# Tuning a nanobody against a DUF3888 protein

The target is a DUF3888 domain-containing protein from Bacillaceae.

Target sequence: MKRYIIIGMSMLMLSSSLFFKEARAYNRDSKDFPQFSQSSKDNHQLYGYFFLDLFQDEIFQSIKEYYNDSTINGYATPWWQKYDMVRITQGNSHKDIKGFSYVLKITLLPSNGNGKIFGTDTLYFAVEPMRINKQNLPKNLPAIKLIKYDHKEAPTKK

Starting nanobody, numbered sequentially along the chain: QVQLVESGGGSVQAGGSLRLSCAASGRTSSISIMAWFRQAPGKERENVAVIIVDLGETYYAESVKGRFTISRDNAKNTVYLQMNSLKPEDTAVYYCAAIEPSSFGIGPSGPKEYWGQGTQVTVSS

This is the structural model for those sequences.
Amino acid sequence: MKRYIIIGMSMLMLSSSLFFKEARAYNRDSKDFPQFSQSSKDNHQLYGYFFLDLFQDEIFQSIKEYYNDSTINGYATPWWQKYDMVRITQGNSHKDIKGFSYVLKITLLPSNGNGKIFGTDTLYFAVEPMRINKQNLPKNLPAIKLIKYDHKEAPTKK
Amino acid sequence: QVQLVESGGGSVQAGGSLRLSCAASGRTSSISIMAWFRQAPGKERENVAVIIVDLGETYYAESVKGRFTISRDNAKNTVYLQMNSLKPEDTAVYYCAAIEPSSFGIGPSGPKEYWGQGTQVTVSS
Repeated sequence: MKRYIIIGMSMLMLSSSLFFKEARAYNRDSKDFPQFSQSSKDNHQLYGYFFLDLFQDEIFQSIKEYYNDSTINGYATPWWQKYDMVRITQGNSHKDIKGFSYVLKITLLPSNGNGKIFGTDTLYFAVEPMRINKQNLPKNLPAIKLIKYDHKEAPTKK
Repeated sequence: QVQLVESGGGSVQAGGSLRLSCAASGRTSSISIMAWFRQAPGKERENVAVIIVDLGETYYAESVKGRFTISRDNAKNTVYLQMNSLKPEDTAVYYCAAIEPSSFGIGPSGPKEYWGQGTQVTVSS
């Protein structure tokens, strides 16, 4: 992943774009000012990772409460829907959403440090960005609130 | 780190079969998902198949369901893609990929994805 700079010229390949080939890949060690992808898919995937990182404390708390398993310390992402692991919509007047501008739908696979996967889980958060980092909020108006937790268990093995 | 090495690519006539292999080495115990992606000329890379290592659960792109099978050999840390009933539109560079879970923490989150160098599959008329 370190050096994807070459490609723009080889036909070679791809062109392309892509996350990885020789020309335009992300390079964490670069000291250059970053380049920004023109690909909507690349940006959408990165927004997904951005939201997961931004809300990691709320995600972790929700997972801990659901499983009550202290070995869980992370999550994998659903690569079969890698552009749709986080979706967002506007809030409405539903009793659990009223007072929040957005709802996030997050799909992830809770895991431990040994590669074990506990399920495919979908978490729904009501979010009010205007309240993030505000102090002394009313208890019924936090910045973010888990409103639904859907757990799909792994298939039982034979 | 984790290194991924693909093999098994080549040329075949339409209707034929190929089996790709991806050997993983290095710190593989934390790898939770392995997958095959492909990229045809002029197109964006797309997911072909995924396996959740611990569970054995598999997922396939609609265009390959029923024709391709992803599988894993636990003893060899190797993932396979059996490709049957190949069509010219399956022509692409096929990449093996692996993911470590993200850990909660103070960051930076860092890269969690490992990619092979790719192997060419060409399906002729």

All structures and binding outcomes here come from computation, and none has been measured.

## 1. Positions 29 and 103

Q: What does S29->R/S103->I do to the starting nanobody?

A: Predicted affinity decreases, so the starting design remains the incumbent, the best so far. In CDR3, I103 rests against target N73, which serine only grazed, but R29 in CDR1 finds no stable partner. Binder I33 also leaves target A76, and binder D54 loses its backbone hydrogen bond to target K157.

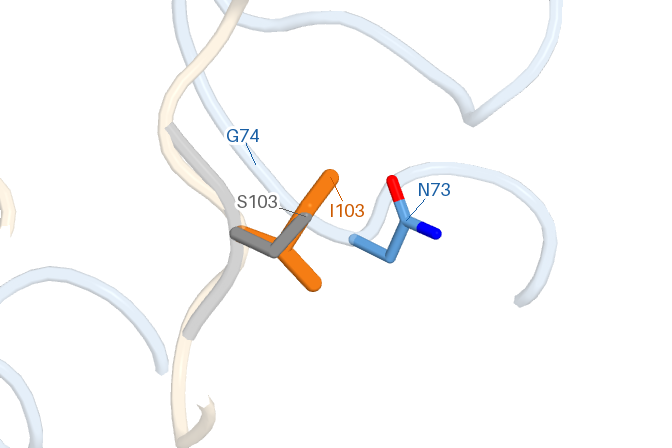
S103->I beside target N73 and G74, with the old side chain gray, the new one orange and target residues blue. Only one of the repeated predictions is pictured each time, with dashes for its possible hydrogen bonds; only those that persist from model to model count as bonds in the text.

## 2. Aromatics at 29 and 103

Q: How does S29->F/S103->Y fare?

A: The variant is predicted to bind worse and is dropped. Binder Y103 meets target N73, while F29 makes no lasting contact. The nanobody shifts, separating its S32 and P101 from target I117 and S111. The added bulk seems to buy little here.

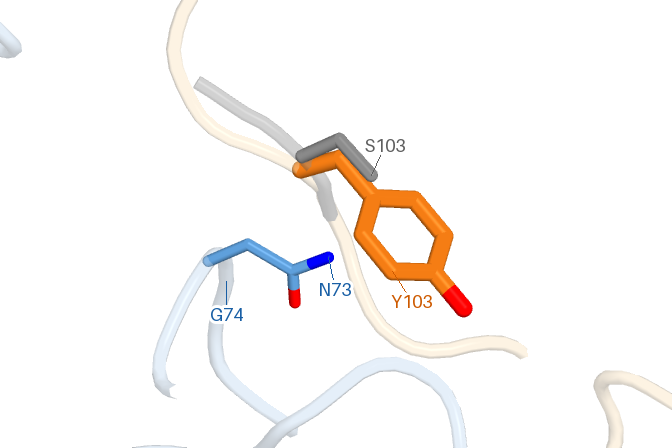
S103->Y near target N73 and G74.

## 3. The CDR3 prolines

Q: What follows from P101->M/P108->W?

A: Computed binding goes down sharply, and the incumbent stays. Binder P101 lay against target S111, while P108 had no regular partner. The variant cannot be placed reliably on the target. Proline restricts the backbone, so one or both may help shape the loop.

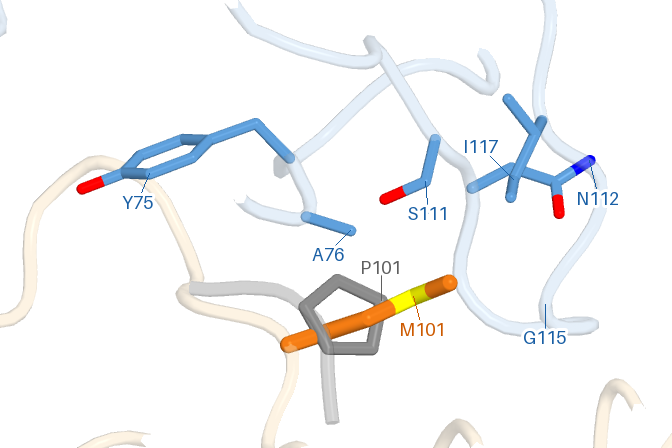
P101->M with target Y75, A76, S111 and I117.

## 4. Position 35

Q: What is the effect of A35->W?

A: Predicted affinity decreases greatly, and the mutation is rejected. The methyl group of binder A35, in CDR1, touched target W79. With tryptophan there, no trustworthy binding arrangement emerges. The likely reason is that the target's own ring already fills the space.

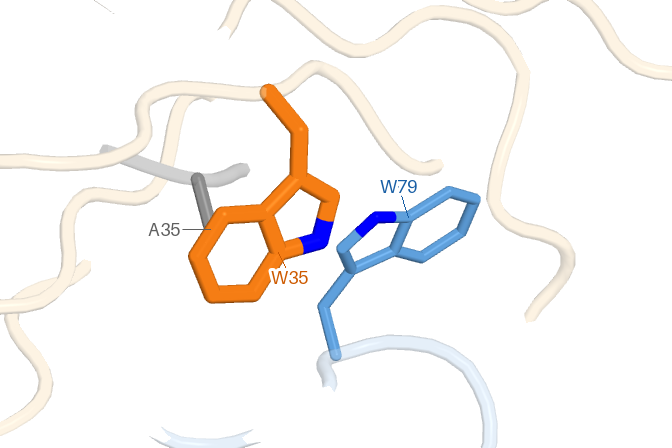
A35->W next to target W79.

## 5. Positions 50 and 59

Q: How does CDR2 respond to V50->I/Y59->F?

A: This variant is predicted to bind worse and is set aside. Binder V50 touched target W79 and W80, and binder Y59 also met W80. Now the nanobody sits differently: I50 reaches only W79, and F59 has no consistent contact. Losing the grip on W80 may be the cost, though either mutation could cause it.

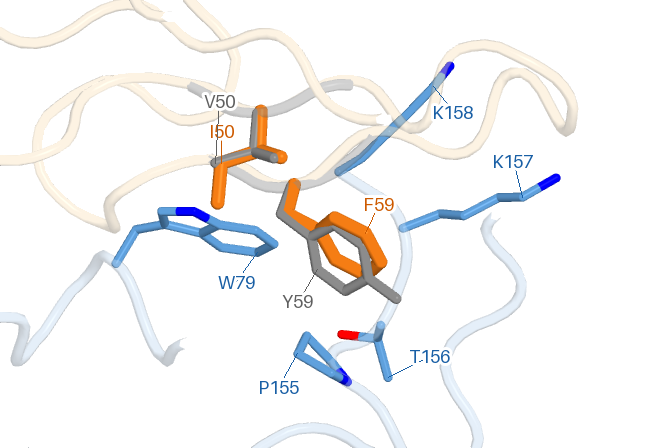
V50->I/Y59->F near target W79 and P155 to K158, with the old binder laid onto the new pose.

## 6. Positions 50 and 56

Q: What happens with V50->Q/G56->E?

A: Computed binding goes down steeply, leaving the incumbent in place. Binder Q50 still touches target W79 and W80, and binder E56 gains a salt bridge to target K157, although binder I33 and D54 lose contacts. These changes hardly explain so large a drop. Burying a polar amide or replacing a flexible glycine could be costly.

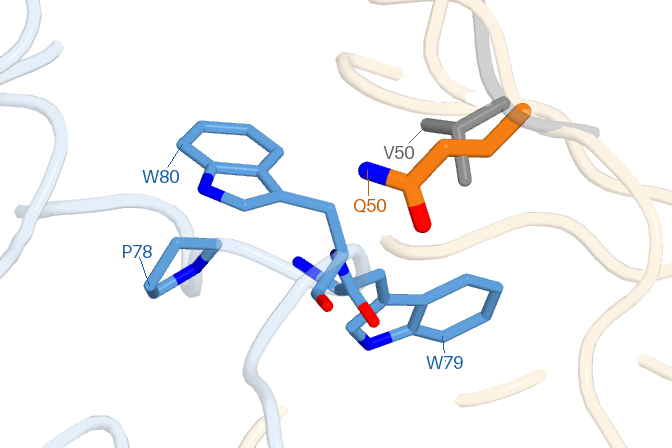
V50->Q among target P78, W79 and W80.

## 7. Position 59

Q: What does Y59->S do by itself?

A: Predicted affinity decreases, so tyrosine stays. Binder Y59 leaned on target W80, which serine can only brush. Contacts around target W79 also rearrange, with binder A35 leaving and binder W115 arriving. The tyrosine ring appears to provide useful cover for W80.

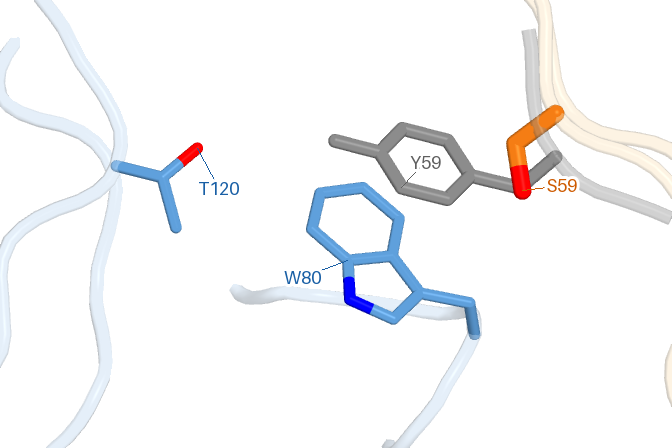
Y59->S with target W80 and T120.

## 8. Positions 54 and 104

Q: Where does D54->N/F104->W lead?

A: The variant is predicted to bind better and becomes the incumbent. In CDR2, N54 keeps the hydrogen bond to the target I117 backbone and adds close contact with that residue, but loses the bond to target K157. In CDR3, W104 fills the same largely hydrophobic site between a target helix and strand. It gains target I63 and I72 while giving up Q56, I59 and the backbone bond to N73. Neither mutation can be credited separately.

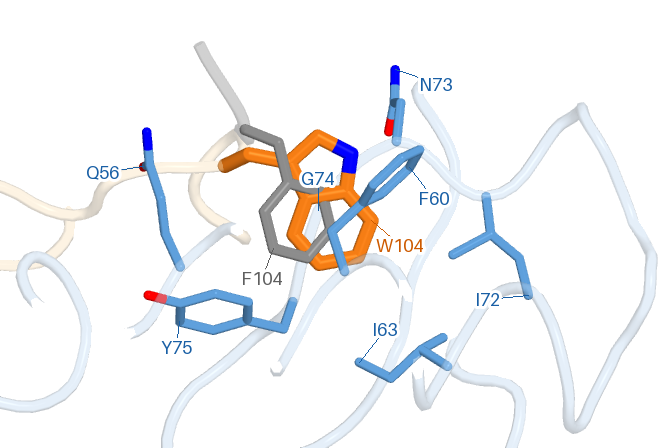
F104->W amid target F60, I63 and I72 to Y75.

## 9. Positions 57 and 102

Q: How does E57->Y/S102->E compare with the new incumbent?

A: Computed binding goes down, and neither mutation is kept. Binder E57 had a salt bridge to target K152 and a hydrogen bond to target T120. Tyrosine trades these for backbone hydrogen bonds and packing along target K152 to P155. Binder E102 preserves the backbone pairing with target Y75. The lost charge pair may matter, as may the new charge at 102.

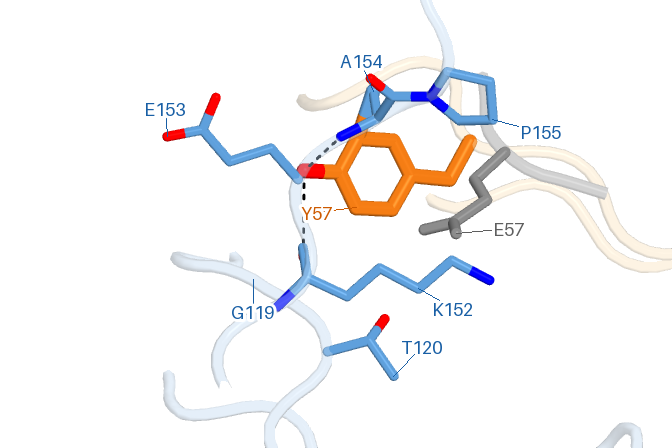
E57->Y alongside target T120 and K152 to P155.

## 10. Position 107

Q: What comes of G107->R?

A: Predicted affinity is essentially unchanged, so the incumbent stands. The backbone of binder G107, in CDR3, hydrogen-bonded to target D53. Arginine loses that bond and forms no stable salt bridge in return. Nearby, binder I106 leaves target Y49 and L52 while binder P111 gains target Y75 and A76, perhaps evening things out.

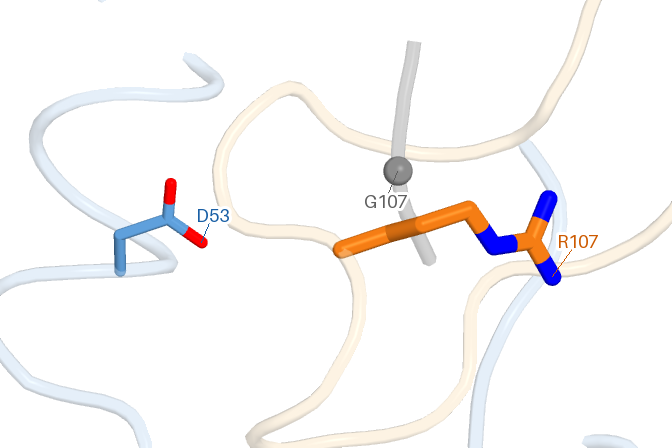
G107->R near target D53.

## 11. Position 99

Q: What does I99->L change?

A: Predicted affinity increases, and this variant takes over as incumbent. In CDR3, I99 touched target W79; leucine keeps that contact and also reaches target A76. The two side chains are equal in size, but leucine branches farther from the backbone, which probably suits this hydrophobic patch.

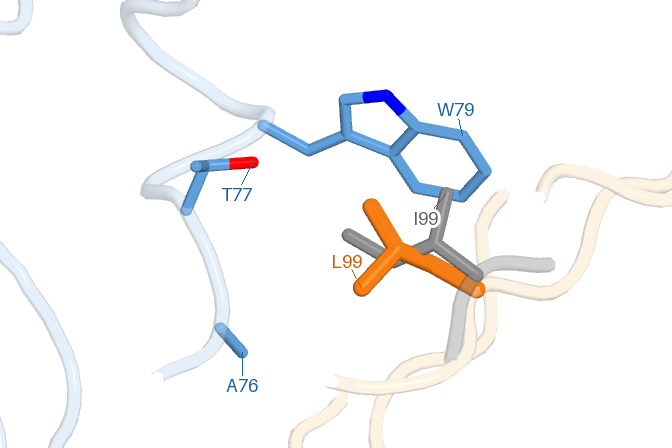
I99->L with target A76, T77 and W79.

## 12. Positions 32 and 59

Q: What results from S32->Y/Y59->W?

A: The pair is predicted to bind worse and is discarded. In CDR1, Y32 adds contact with target S111 and hydrogen bonds to the backbone of target N112 and G115. Binder W59 still meets target W80 but lacks tyrosine's hydrogen bond to target T120. Binder V50, L99 and P101 lose contact with target W79, A76 and S111 respectively, suggesting that the larger rings disturb their neighbours.

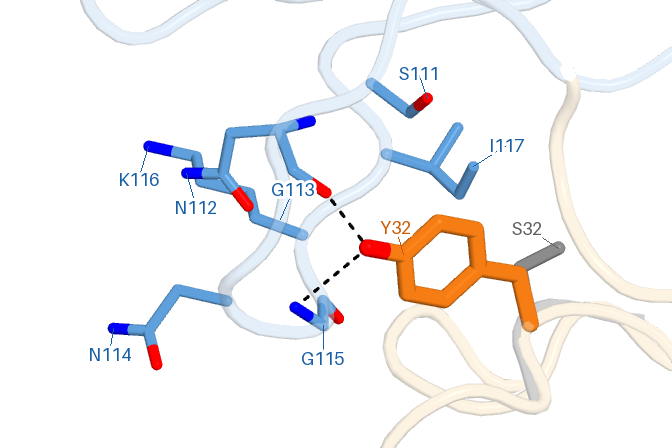
S32->Y against the target stretch from S111 to I117.

## 13. Positions 35 and 50

Q: How does A35->Y/V50->F turn out?

A: Computed binding goes down by a wide margin, and the incumbent holds. Binder A35 and V50 both bordered target W79, and with rings at both positions the modelled placement becomes unreliable. Crowding is plausible, as with A35->W, although the share due to F50 is unknown.

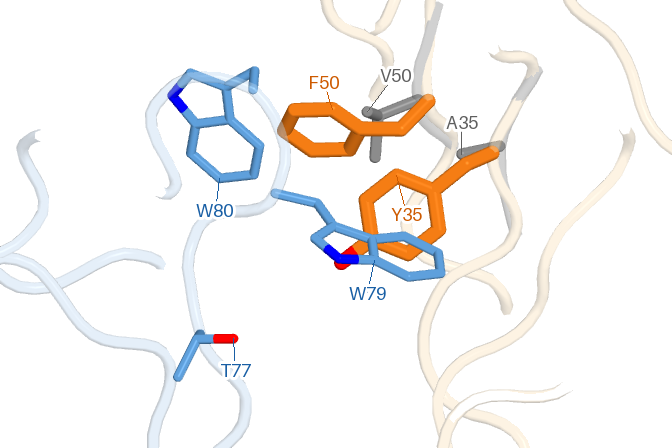
A35->Y/V50->F near target T77, W79 and W80, with the variant laid onto the earlier design's pose.

## 14. Positions 32 and 101

Q: What about S32->Y/P101->L?

A: Predicted affinity decreases markedly, so both are left behind. Binder Y32 hydrogen-bonds to the backbone of target G115 and K116, while binder L101 keeps target A76 and S111 but loses G115. Binder I52 and N54 also lose contact with target I117 and K116, respectively. Both variants that replace P101 fare very poorly, hinting that its rigidity matters, though neither isolates it.

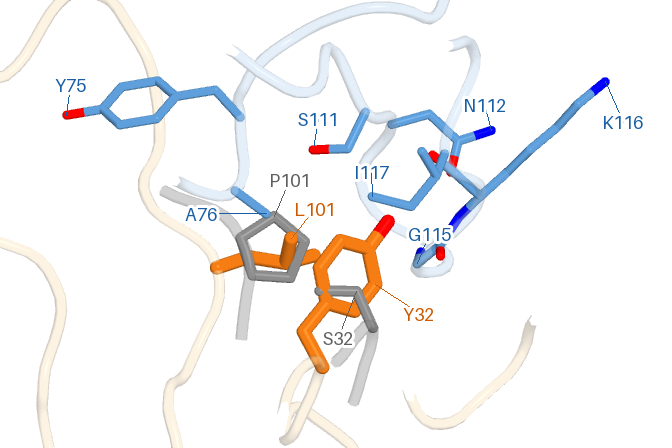
S32->Y/P101->L with target A76, S111 and G115 to I117.

## 15. Positions 102 and 104

Q: What is the outcome of S102->A/W104->F?

A: Computed binding goes up, making this the incumbent. Binder A102 keeps the backbone pairing with target Y75 and now nestles against that residue, as suits a nonpolar methyl group. The restored binder F104 regains target I59, loses I72, and retains I63 and the backbone bond to N73. In the framework, E44 picks up target S39 and K41. Either mutation, or both, could supply the gain.

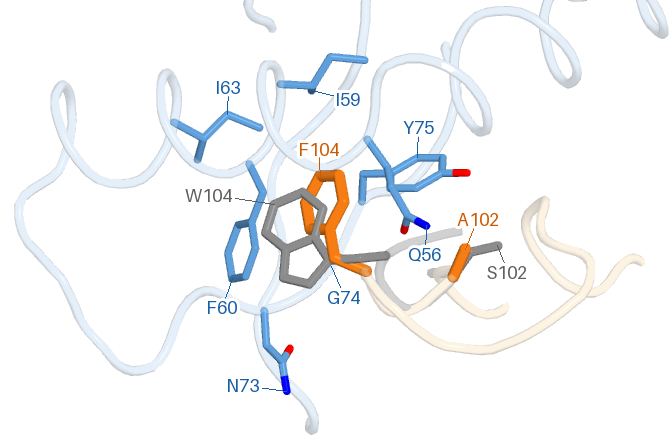
S102->A/W104->F with target I59, F60, I63 and N73 to Y75.

## 16. Positions 99 and 103

Q: What does L99->V/S103->T bring?

A: It is predicted to bind worse and is not adopted. Binder V99 touches target W79 but falls short of A76, while binder T103, like serine, only skims target N73 and G74. The shorter side chain at 99 is the likelier cause, consistent with the earlier result for leucine.

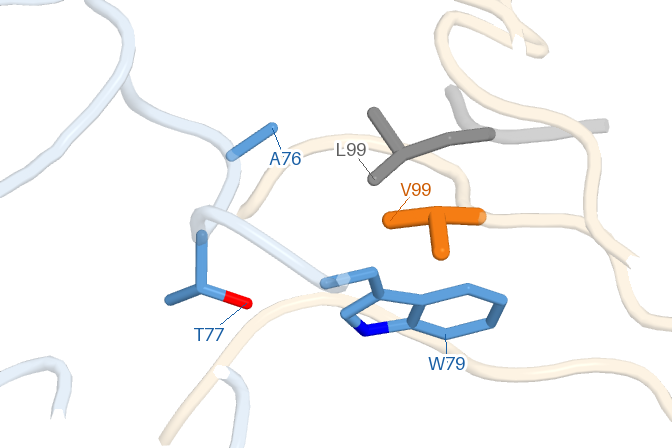
L99->V beside target A76, T77 and W79.

## 17. Positions 102 and 113

Q: How does CDR3 take A102->S/E113->S?

A: Predicted affinity decreases, and the incumbent is retained. Binder S102 keeps its backbone bond to target Y75 but loses the packing there. Binder S113 still touches target W79 but cannot make glutamate's salt bridge to target K82. The nanobody also shifts, breaking the backbone bond between its F104 and target N73. Any of these losses may contribute.

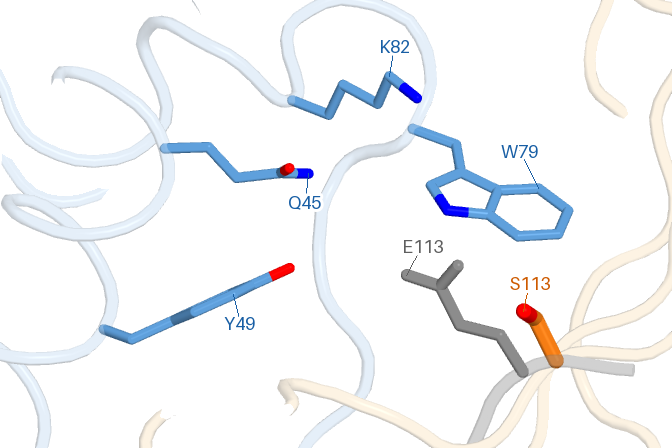
E113->S with target Q45, Y49, W79 and K82.

## What this target wants

The best design is variant 15, which carries D54->N/I99->L/S102->A relative to the start. It is predicted to bind far better than the starting nanobody, with a confidently modelled interface.

Final sequence: QVQLVESGGGSVQAGGSLRLSCAASGRTSSISIMAWFRQAPGKERENVAVIIVNLGETYYAESVKGRFTISRDNAKNTVYLQMNSLKPEDTAVYYCAALEPASFGIGPSGPKEYWGQGTQVTVSS

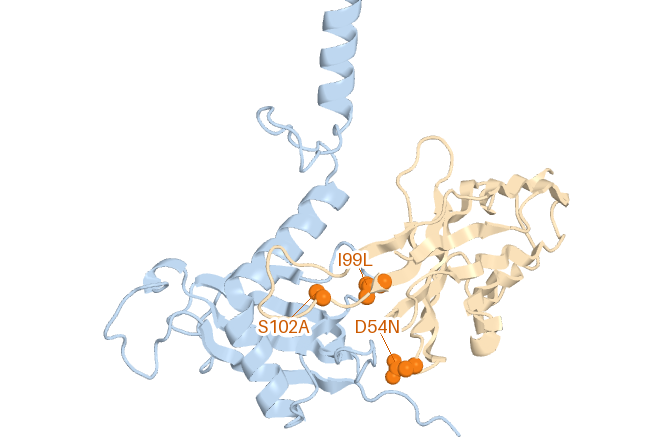
The whole final complex, with the target pale blue, the binder pale orange and side chains that differ from the start as orange spheres.

The predictions favor a snug, largely nonpolar cradle for target W79 and W80: small residues at binder 35 and 50, leucine at 99 to reach target A76, and tyrosine at 59. Along the target strand from N73 to Y75, they favor backbone pairing through binder A102 and F104, with the phenylalanine ring against target I59, F60 and I63, and proline kept at binder 101.

Around target I117, the favored design uses hydrophobic binder I52 and L55, with N54 bonding to the target backbone. Its E57 and E113 pair with target K152 and K82. Many of these preferences rest on paired mutations, so individual contributions remain uncertain.

The predictions argue against rings at binder 35, shortening 59 or 99, and replacing P101. Variants with added bulk at binder 29, 32 or 103 are also predicted to bind worse, even when they make new contacts.